# Nanobody variants against a DUF1508 domain-containing protein

A methionine on a helix of the target sits at the centre of this site, ringed by side chains from the nanobody binder. The target is a DUF1508 domain-containing protein from Micromonosporaceae, and the sequence shown may be one domain of it. Every structure here, and every gain, loss or lack of effect, is a computational estimate rather than a measurement.

Target sequence: MEQRKHWWNGKWGRAARKDVYLRVSGDQWYVEQRAGGAEGVSHFFEYSSEEDALNTVRMLLAAPGDWRELSVRPPSR

Starting nanobody: QLQLVESGGGLVQAGGSMRLSCAASRNIINYVMGWHRQAPGKQRELVAKIDDDGAWYADSVKGRFTISRDNTKNTVYLQMNSLKVEDTAVYYCAALDVELMGMYWGQGTQVTVSS

A model of the two together, with the target as the first chain:
Amino acid sequence: MEQRKHWWNGKWGRAARKDVYLRVSGDQWYVEQRAGGAEGVSHFFEYSSEEDALNTVRMLLAAPGDWRELSVRPPSR
Amino acid sequence: QLQLVESGGGLVQAGGSMRLSCAASRNIINYVMGWHRQAPGKQRELVAKIDDDGAWYADSVKGRFTISRDNTKNTVYLQMNSLKVEDTAVYYCAALDVELMGMYWGQGTQVTVSS
């Protein structure tokens, strides 16, 4: 599974931190919303197209915070 | 399965107001509800969202549009004031169910703002 994009709401701590991830594996697109950082709770969305996944991302990013895109490490060769 | 039906669209002159409604087939309290729009030749964009944490608006509509909901009627509204020609689009109601991991769409309602 390849991580394509990662967004963060610019907040810290378990009560405030939100992250959103966009990933792809084969023809399937995945969106993960994580609340509370590394030890937080996640919800996962699966779509057959990038466009549908991005619509969900837009809904999740429409939330409080200074949302910013973070760097994603390229896949290993 | 959630069904969404938009209504209230039509033709309005610039500077005018219009209210869109989105009727849901079941209780919407646990959904993230939103209004998206798509103008000809453009990507669909989110204009307003409402959930338990409150309302969110795109910068292009802040101060002019208001999203609200009535959970007893399973209905979400978009009040649009000070309408501009660039607000012309098909407006879609959307619901995001985080627990069941799904997103639902209405068929859309046309809003046309004439000068």

The central methionine is target Met59. Its helix also carries Asn55, Thr56 and Leu60, and is flanked by a strand bearing His43, Phe44, Phe45 and Tyr47 and a loop bearing Ala62 and Ala63.

In the starting complex, the binder's third complementarity-determining region (CDR3) spans the helix and strand, while CDR2 meets the helix and loop. From the binder's framework, His36 and Leu46 rest against target Met59, and Trp105 against target Asn55. Numbering is sequential along each chain and follows no antibody scheme. Each mutant is compared with the parent sequence, meaning the best design up to that point.

## G34L

G34L, in CDR1, is predicted to impair binding. The binder's Gly34 has no side chain and only grazes target Met59. With leucine there, the complex cannot be modelled with confidence. Although leucine is chemically a good partner for methionine, there is probably too little room for it here.

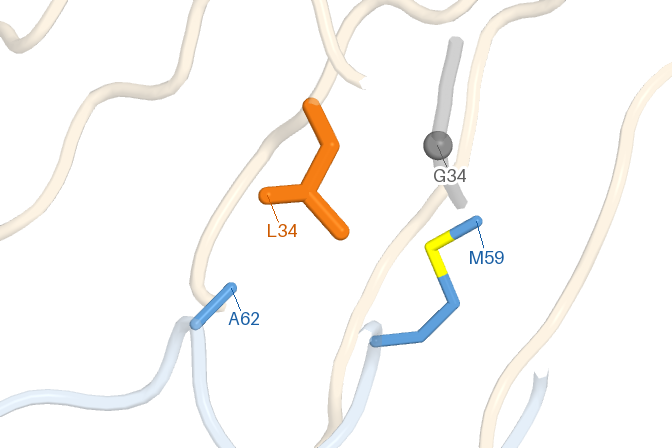
G34L near target Met59 and Ala62, with the old side chain in gray, the new one in orange and target residues in blue. Dashes in these pictures mark polar contacts in a single prediction; the text counts only contacts that most of the models share.

## W56G

Computed binding goes down with W56G. In the parent sequence, this CDR2 tryptophan lies against Ala62 in the target's loop, whereas the mutant has no reliable placement. Glycine removes the entire indole ring, and presumably with it a broad nonpolar cover for the alanine.

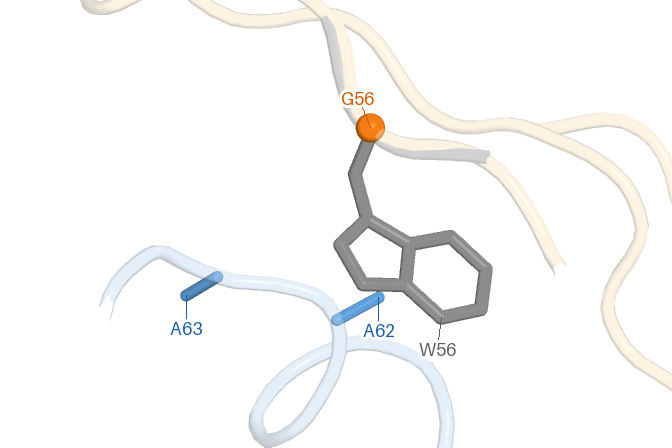
W56G laid onto the parent's pose, beside target Ala62 and Ala63.

## K49I

Predicted affinity is lower for K49I. The binder's Lys49, in CDR2, lies along target Met59 and Ala62 and hydrogen-bonds to the backbone of both. The mutant's binding geometry is uncertain. Isoleucine cannot make those side-chain bonds, and its shorter, branched shape may lack the reach to offer other contacts in exchange.

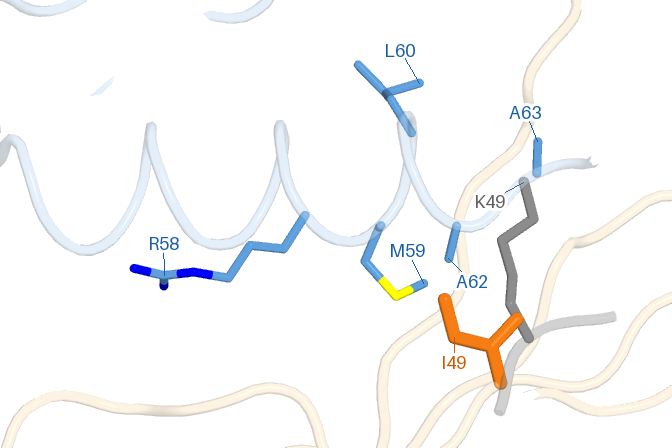
K49I with target Arg58, Met59, Leu60, Ala62 and Ala63.

## M103D

The M103D mutant is inferior by the score. Met103, in CDR3, stretches across the target helix and touches Asn55, Thr56 and Met59. No dependable complex emerges with aspartate, whose short, charged side chain is likely a poor substitute for a long, flexible, nonpolar one.

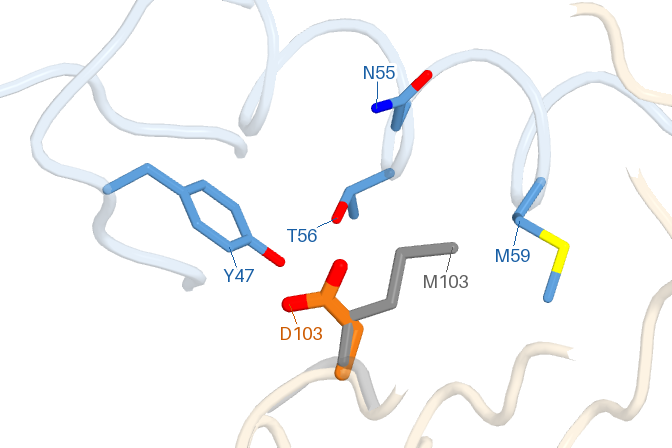
M103D superposed on the parent's pose, with target Tyr47, Asn55, Thr56 and Met59.

## L96K

With L96K, computed binding goes down. Leu96 of CDR3 bridges the target's strand and helix, meeting Phe45, Met59 and Leu60. The lysine mutant cannot be placed confidently. A plausible cause is the cost of taking a charged amine out of water and setting it among three hydrophobic side chains.

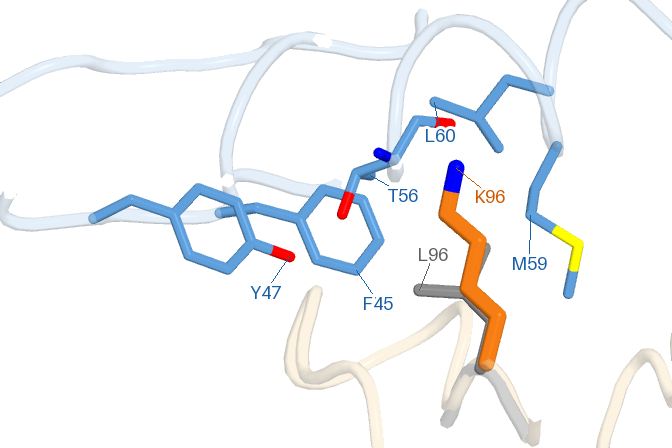
L96K overlaid on the parent's pose, among target Phe45, Tyr47, Thr56, Met59 and Leu60.

## G34A

G34A leaves predicted affinity about the same. The new methyl group rests on target Met59, which glycine only grazed, and the binder's Val32 also gains contact with that methionine. Meanwhile, binder Lys49 stops packing against Met59, and binder Leu96 loses target Leu60. The gains and losses appear to cancel, and the parent sequence keeps glycine.

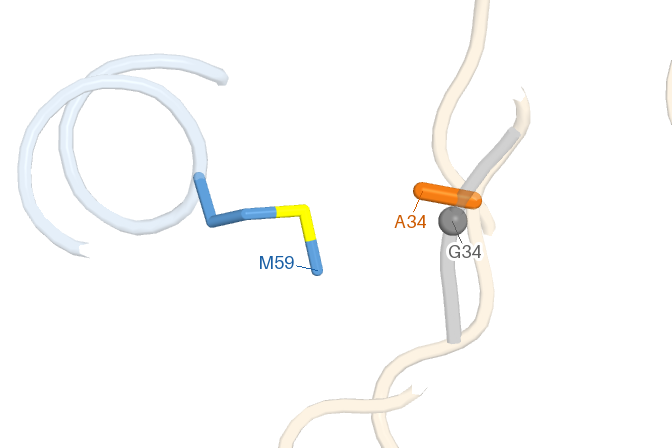
G34A next to target Met59.

## M103H

M103H is predicted to impair binding. The methionine's contacts with target Asn55, Thr56 and Met59 give way to a complex too uncertain to interpret. Histidine is closer to methionine in size than aspartate is, but its rigid, polar ring may be unable to follow the helix surface.

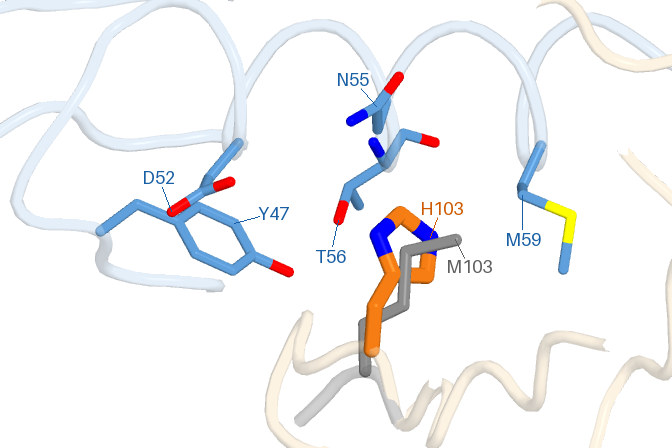
M103H laid onto the parent's pose, with target Tyr47, Asp52, Asn55, Thr56 and Met59.

## L96T

Predicted affinity is lower with L96T. Where the binder's leucine reaches target Phe45, Met59 and Leu60, threonine yields no trustworthy arrangement. Threonine is uncharged but shorter and more polar than leucine, which suggests that avoiding charge is not enough and that this patch needs nonpolar bulk.

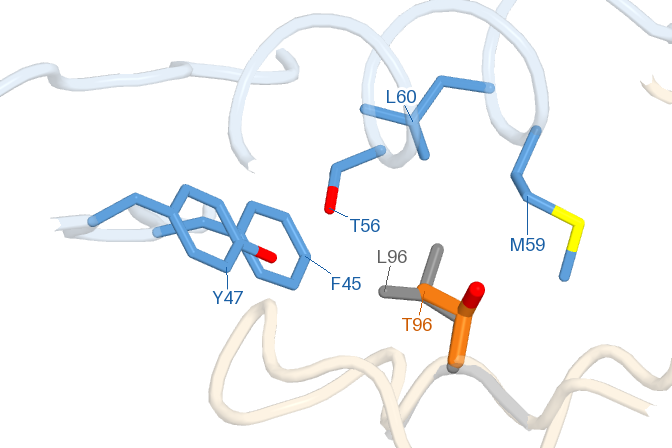
L96T superposed on the parent's pose, among target Phe45, Tyr47, Thr56, Met59 and Leu60.

## A94V + L96R + V98L + G102A

The combination A94V + L96R + V98L + G102A is inferior by the score. In the parent's CDR3, Leu96 occupies the hydrophobic patch and Val98 lies against target His43 and Phe45. Binder Ala94 and Gly102 only brush target Met59 and Phe45, respectively.

The mutant's contacts cannot be assigned reliably. Arginine at position 96 is a reasonable suspect given the lysine result, but its effect cannot be separated from those of the other changes.

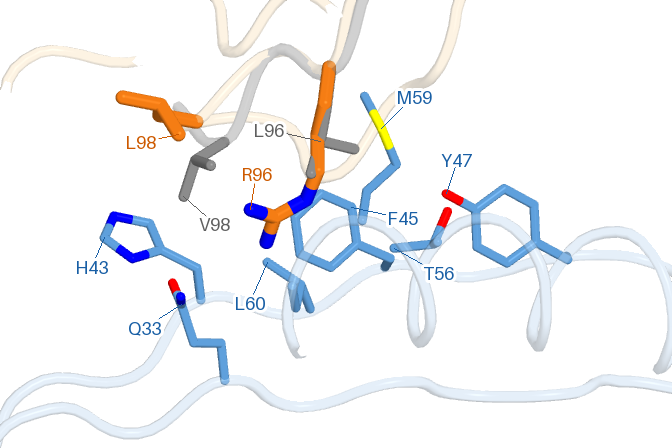
L96R and V98L overlaid on the parent's pose, with target Gln33, His43, Phe45, Tyr47, Thr56, Met59 and Leu60.

## M101G

Computed binding goes up sharply with M101G, and this mutant becomes the parent sequence. Met101 of CDR3 presses against Phe44 and Phe45 on the target's strand, while glycine scarcely reaches either. Reduced contact does not itself explain the gain. Glycine may allow a more favorable backbone conformation, or removing the bulky side chain may let the loop settle better against the strand.

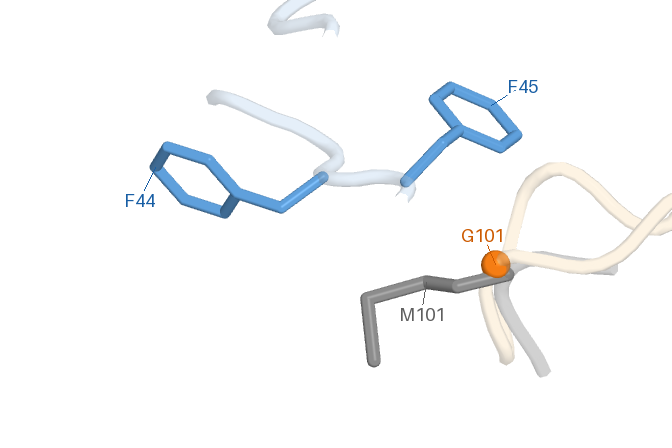
M101G beside target Phe44 and Phe45.

## D97S + V98I + E99R + G102L

Together, D97S + V98I + E99R + G102L are predicted to improve binding, and all four are carried forward. In the parent sequence, binder Val98 touches target His43 and Phe45, and its backbone hydrogen-bonds to His43. Ile98 lacks that bond but keeps both packing partners and extends to target Leu60.

The other binder positions stay peripheral. Residue 97 skims target Phe45 and residue 99 skims target His43, both before and after. Leu102 retains glycine's faint contact with target Phe45 but not with Tyr47. Added hydrophobic contact could contribute, as could replacing two acidic residues with a neutral and a basic one, but this mutant isolates neither effect.

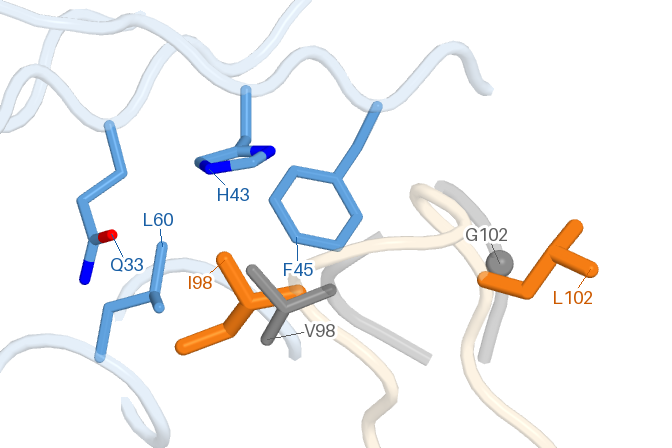
V98I and G102L with target Gln33, His43, Phe45 and Leu60.

## M103D in the altered CDR3

In the new parent sequence, M103D again lowers predicted affinity. This time the contacts can be read: aspartate gives up the methionine's hold on target Asn55, Thr56 and Met59 and lies against target Tyr47 instead. Binder Leu96 picks up target Thr56, which apparently does not make up for the lost coverage of the helix.

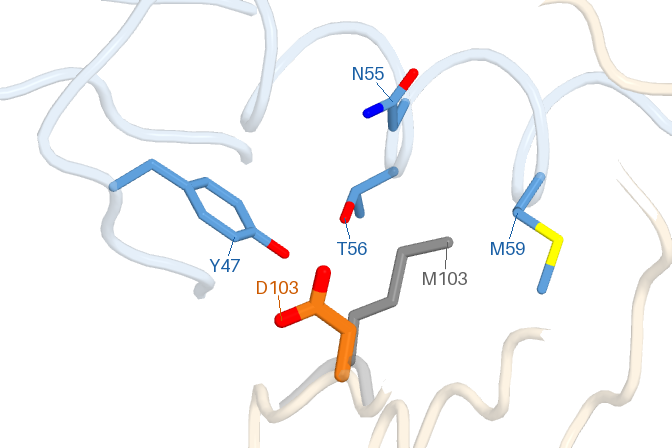
M103D with target Tyr47, Asn55, Thr56 and Met59.

## G34Y

G34Y sends computed binding down steeply. The binder's glycine sits just within reach of target Met59, and the tyrosine mutant has no well-defined position on the target. As with leucine, crowding is the likely cause, since a gap that accepts a methyl group need not accept an aromatic ring.

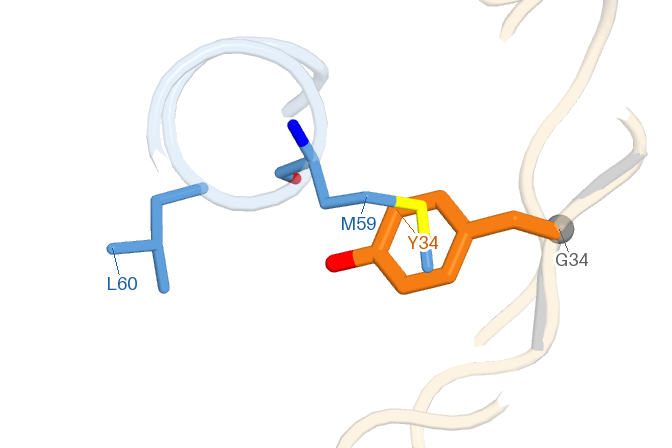
G34Y laid onto the parent's pose, near target Met59 and Leu60.

## L96S

The L96S mutant is far inferior by the score. Binder Leu96 still joins target Phe45, Met59 and Leu60 in the parent sequence, and no convincing complex is obtained with serine. A small hydroxyl-bearing side chain probably leaves this hydrophobic patch unfilled, in keeping with the threonine result.

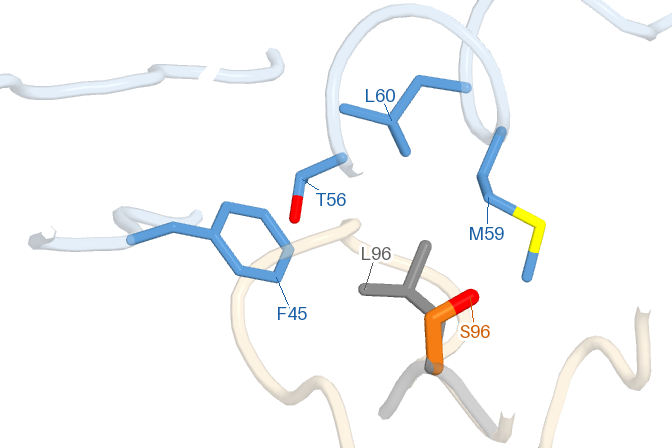
L96S superposed on the parent's pose, with target Phe45, Thr56, Met59 and Leu60.

## G34R

Predicted affinity is much lower for G34R. A long, charged side chain replaces the glycine bordering target Met59, and the resulting interface is too uncertain to describe. Burying a charge may add to the penalty, but size is what arginine shares with leucine and tyrosine at this binder position.

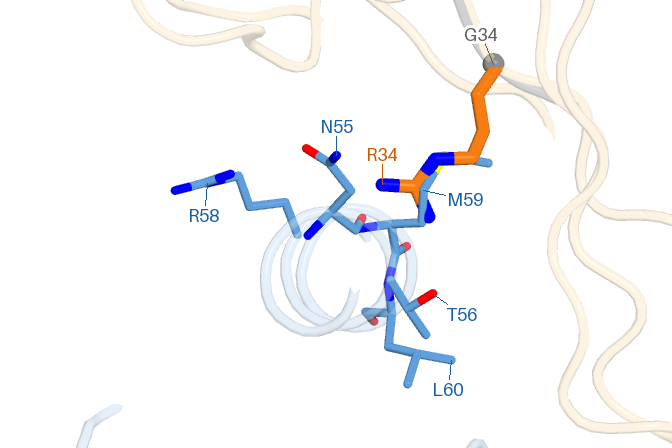
G34R overlaid on the parent's pose, with target Asn55, Thr56, Arg58, Met59 and Leu60.

## V32A

V32A is predicted to improve binding and joins the parent sequence. At this CDR1 position, valine and alanine both make only glancing contact with target Met59, so the contacts do not account for the difference. One possibility is that the smaller side chain eases packing between the binder's own loops.

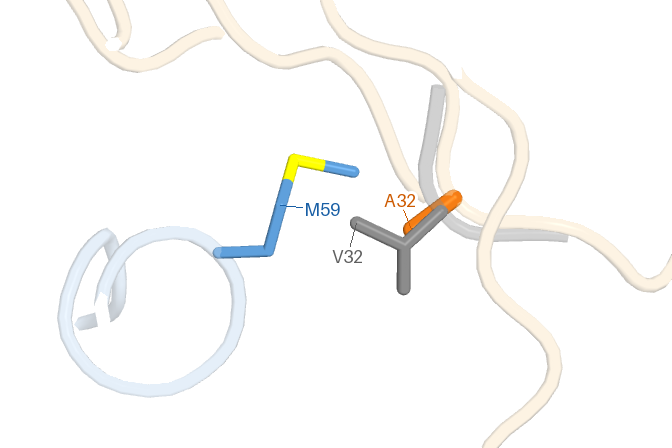
V32A near target Met59.

## K49Y

Computed binding is essentially unchanged by K49Y, and lysine is retained. Tyrosine loses the hydrogen bonds to the backbone of target Met59 and Ala62, yet still lies against both residues and also reaches target Ala63. Broader packing seems to offset the missing bonds, a compensation that the shorter isoleucine may be unable to provide.

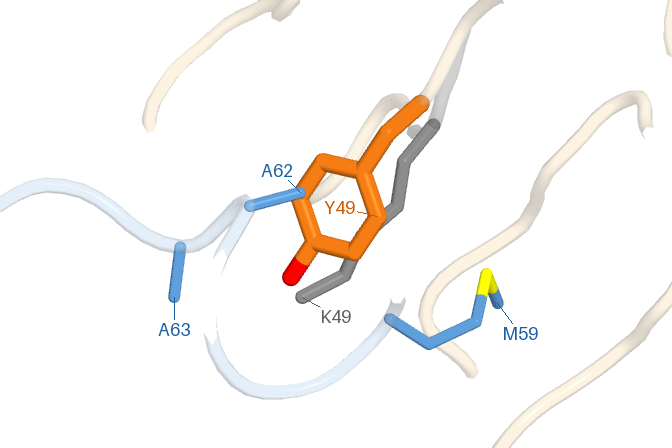
K49Y with target Met59, Ala62 and Ala63.

## I98V

The reversion I98V is about level with the parent sequence by the score, so isoleucine stays. In the current parent, binder Ile98 touches target Gln33, His43 and Leu60, and valine keeps Gln33 and His43. The reach to Leu60 therefore appears dispensable here, which cautions against crediting V98I alone for the earlier combined gain.

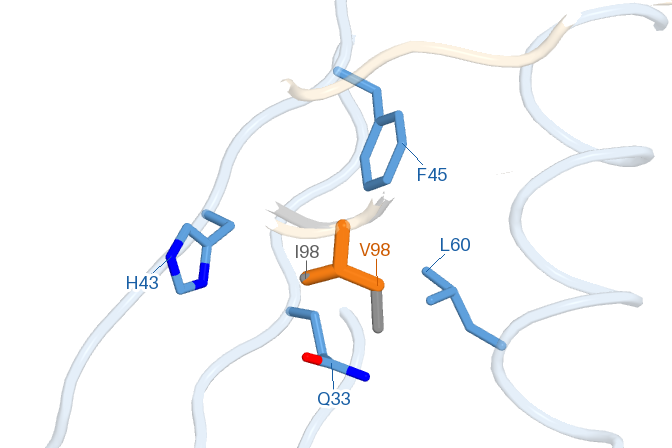
I98V among target Gln33, His43, Phe45 and Leu60.

## L102I

L102I has no appreciable effect on predicted affinity and is not carried forward. Both isomers make only marginal contact with target Phe45. At the edge of the interface, the position of the side-chain branch probably matters little.

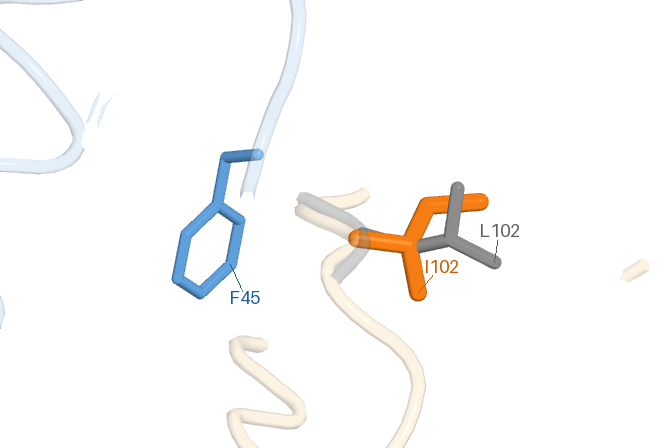
L102I beside target Phe45.

## The final design and what the predictions favor

The best design overall carries V32A + D97S + V98I + E99R + M101G + G102L. It is far superior to the starting nanobody by the score, and its interface is modelled with confidence.

Final nanobody: QLQLVESGGGLVQAGGSMRLSCAASRNIINYAMGWHRQAPGKQRELVAKIDDDGAWYADSVKGRFTISRDNTKNTVYLQMNSLKVEDTAVYYCAALSIRLGLMYWGQGTQVTVSS

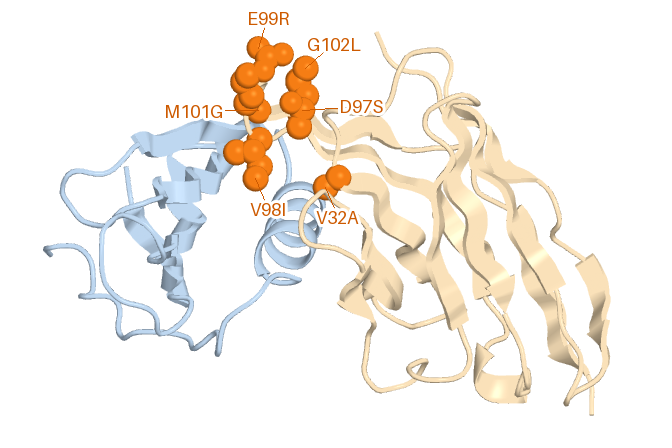
The whole final complex, with the target in pale blue, the binder in pale orange and side chains that differ from the start as orange spheres.

The predictions favor a binder that surrounds target Met59 with largely nonpolar contacts. Binder Leu96 links that methionine to target Phe45 and Leu60, while the flexible binder Met103 follows the helix across Asn55, Thr56 and Met59. Framework His36, Leu46 and Trp105 complete the binder's cover of the helix.

On the loop side, the predictions favor keeping binder Trp56 over target Ala62, together with a far-reaching side chain at position 49: either lysine with its hydrogen bonds or tyrosine with its broader packing. On the strand side, valine and isoleucine serve about equally at binder position 98, as do leucine and isoleucine at the peripheral position 102.

Elsewhere in the binder, small residues are preferred, with glycine at 101, alanine at 32 and nothing larger than alanine at 34. The changes to avoid are bulk at position 34, polar or charged residues at 96 and 103, isoleucine at 49 and loss of the large side chain at 56.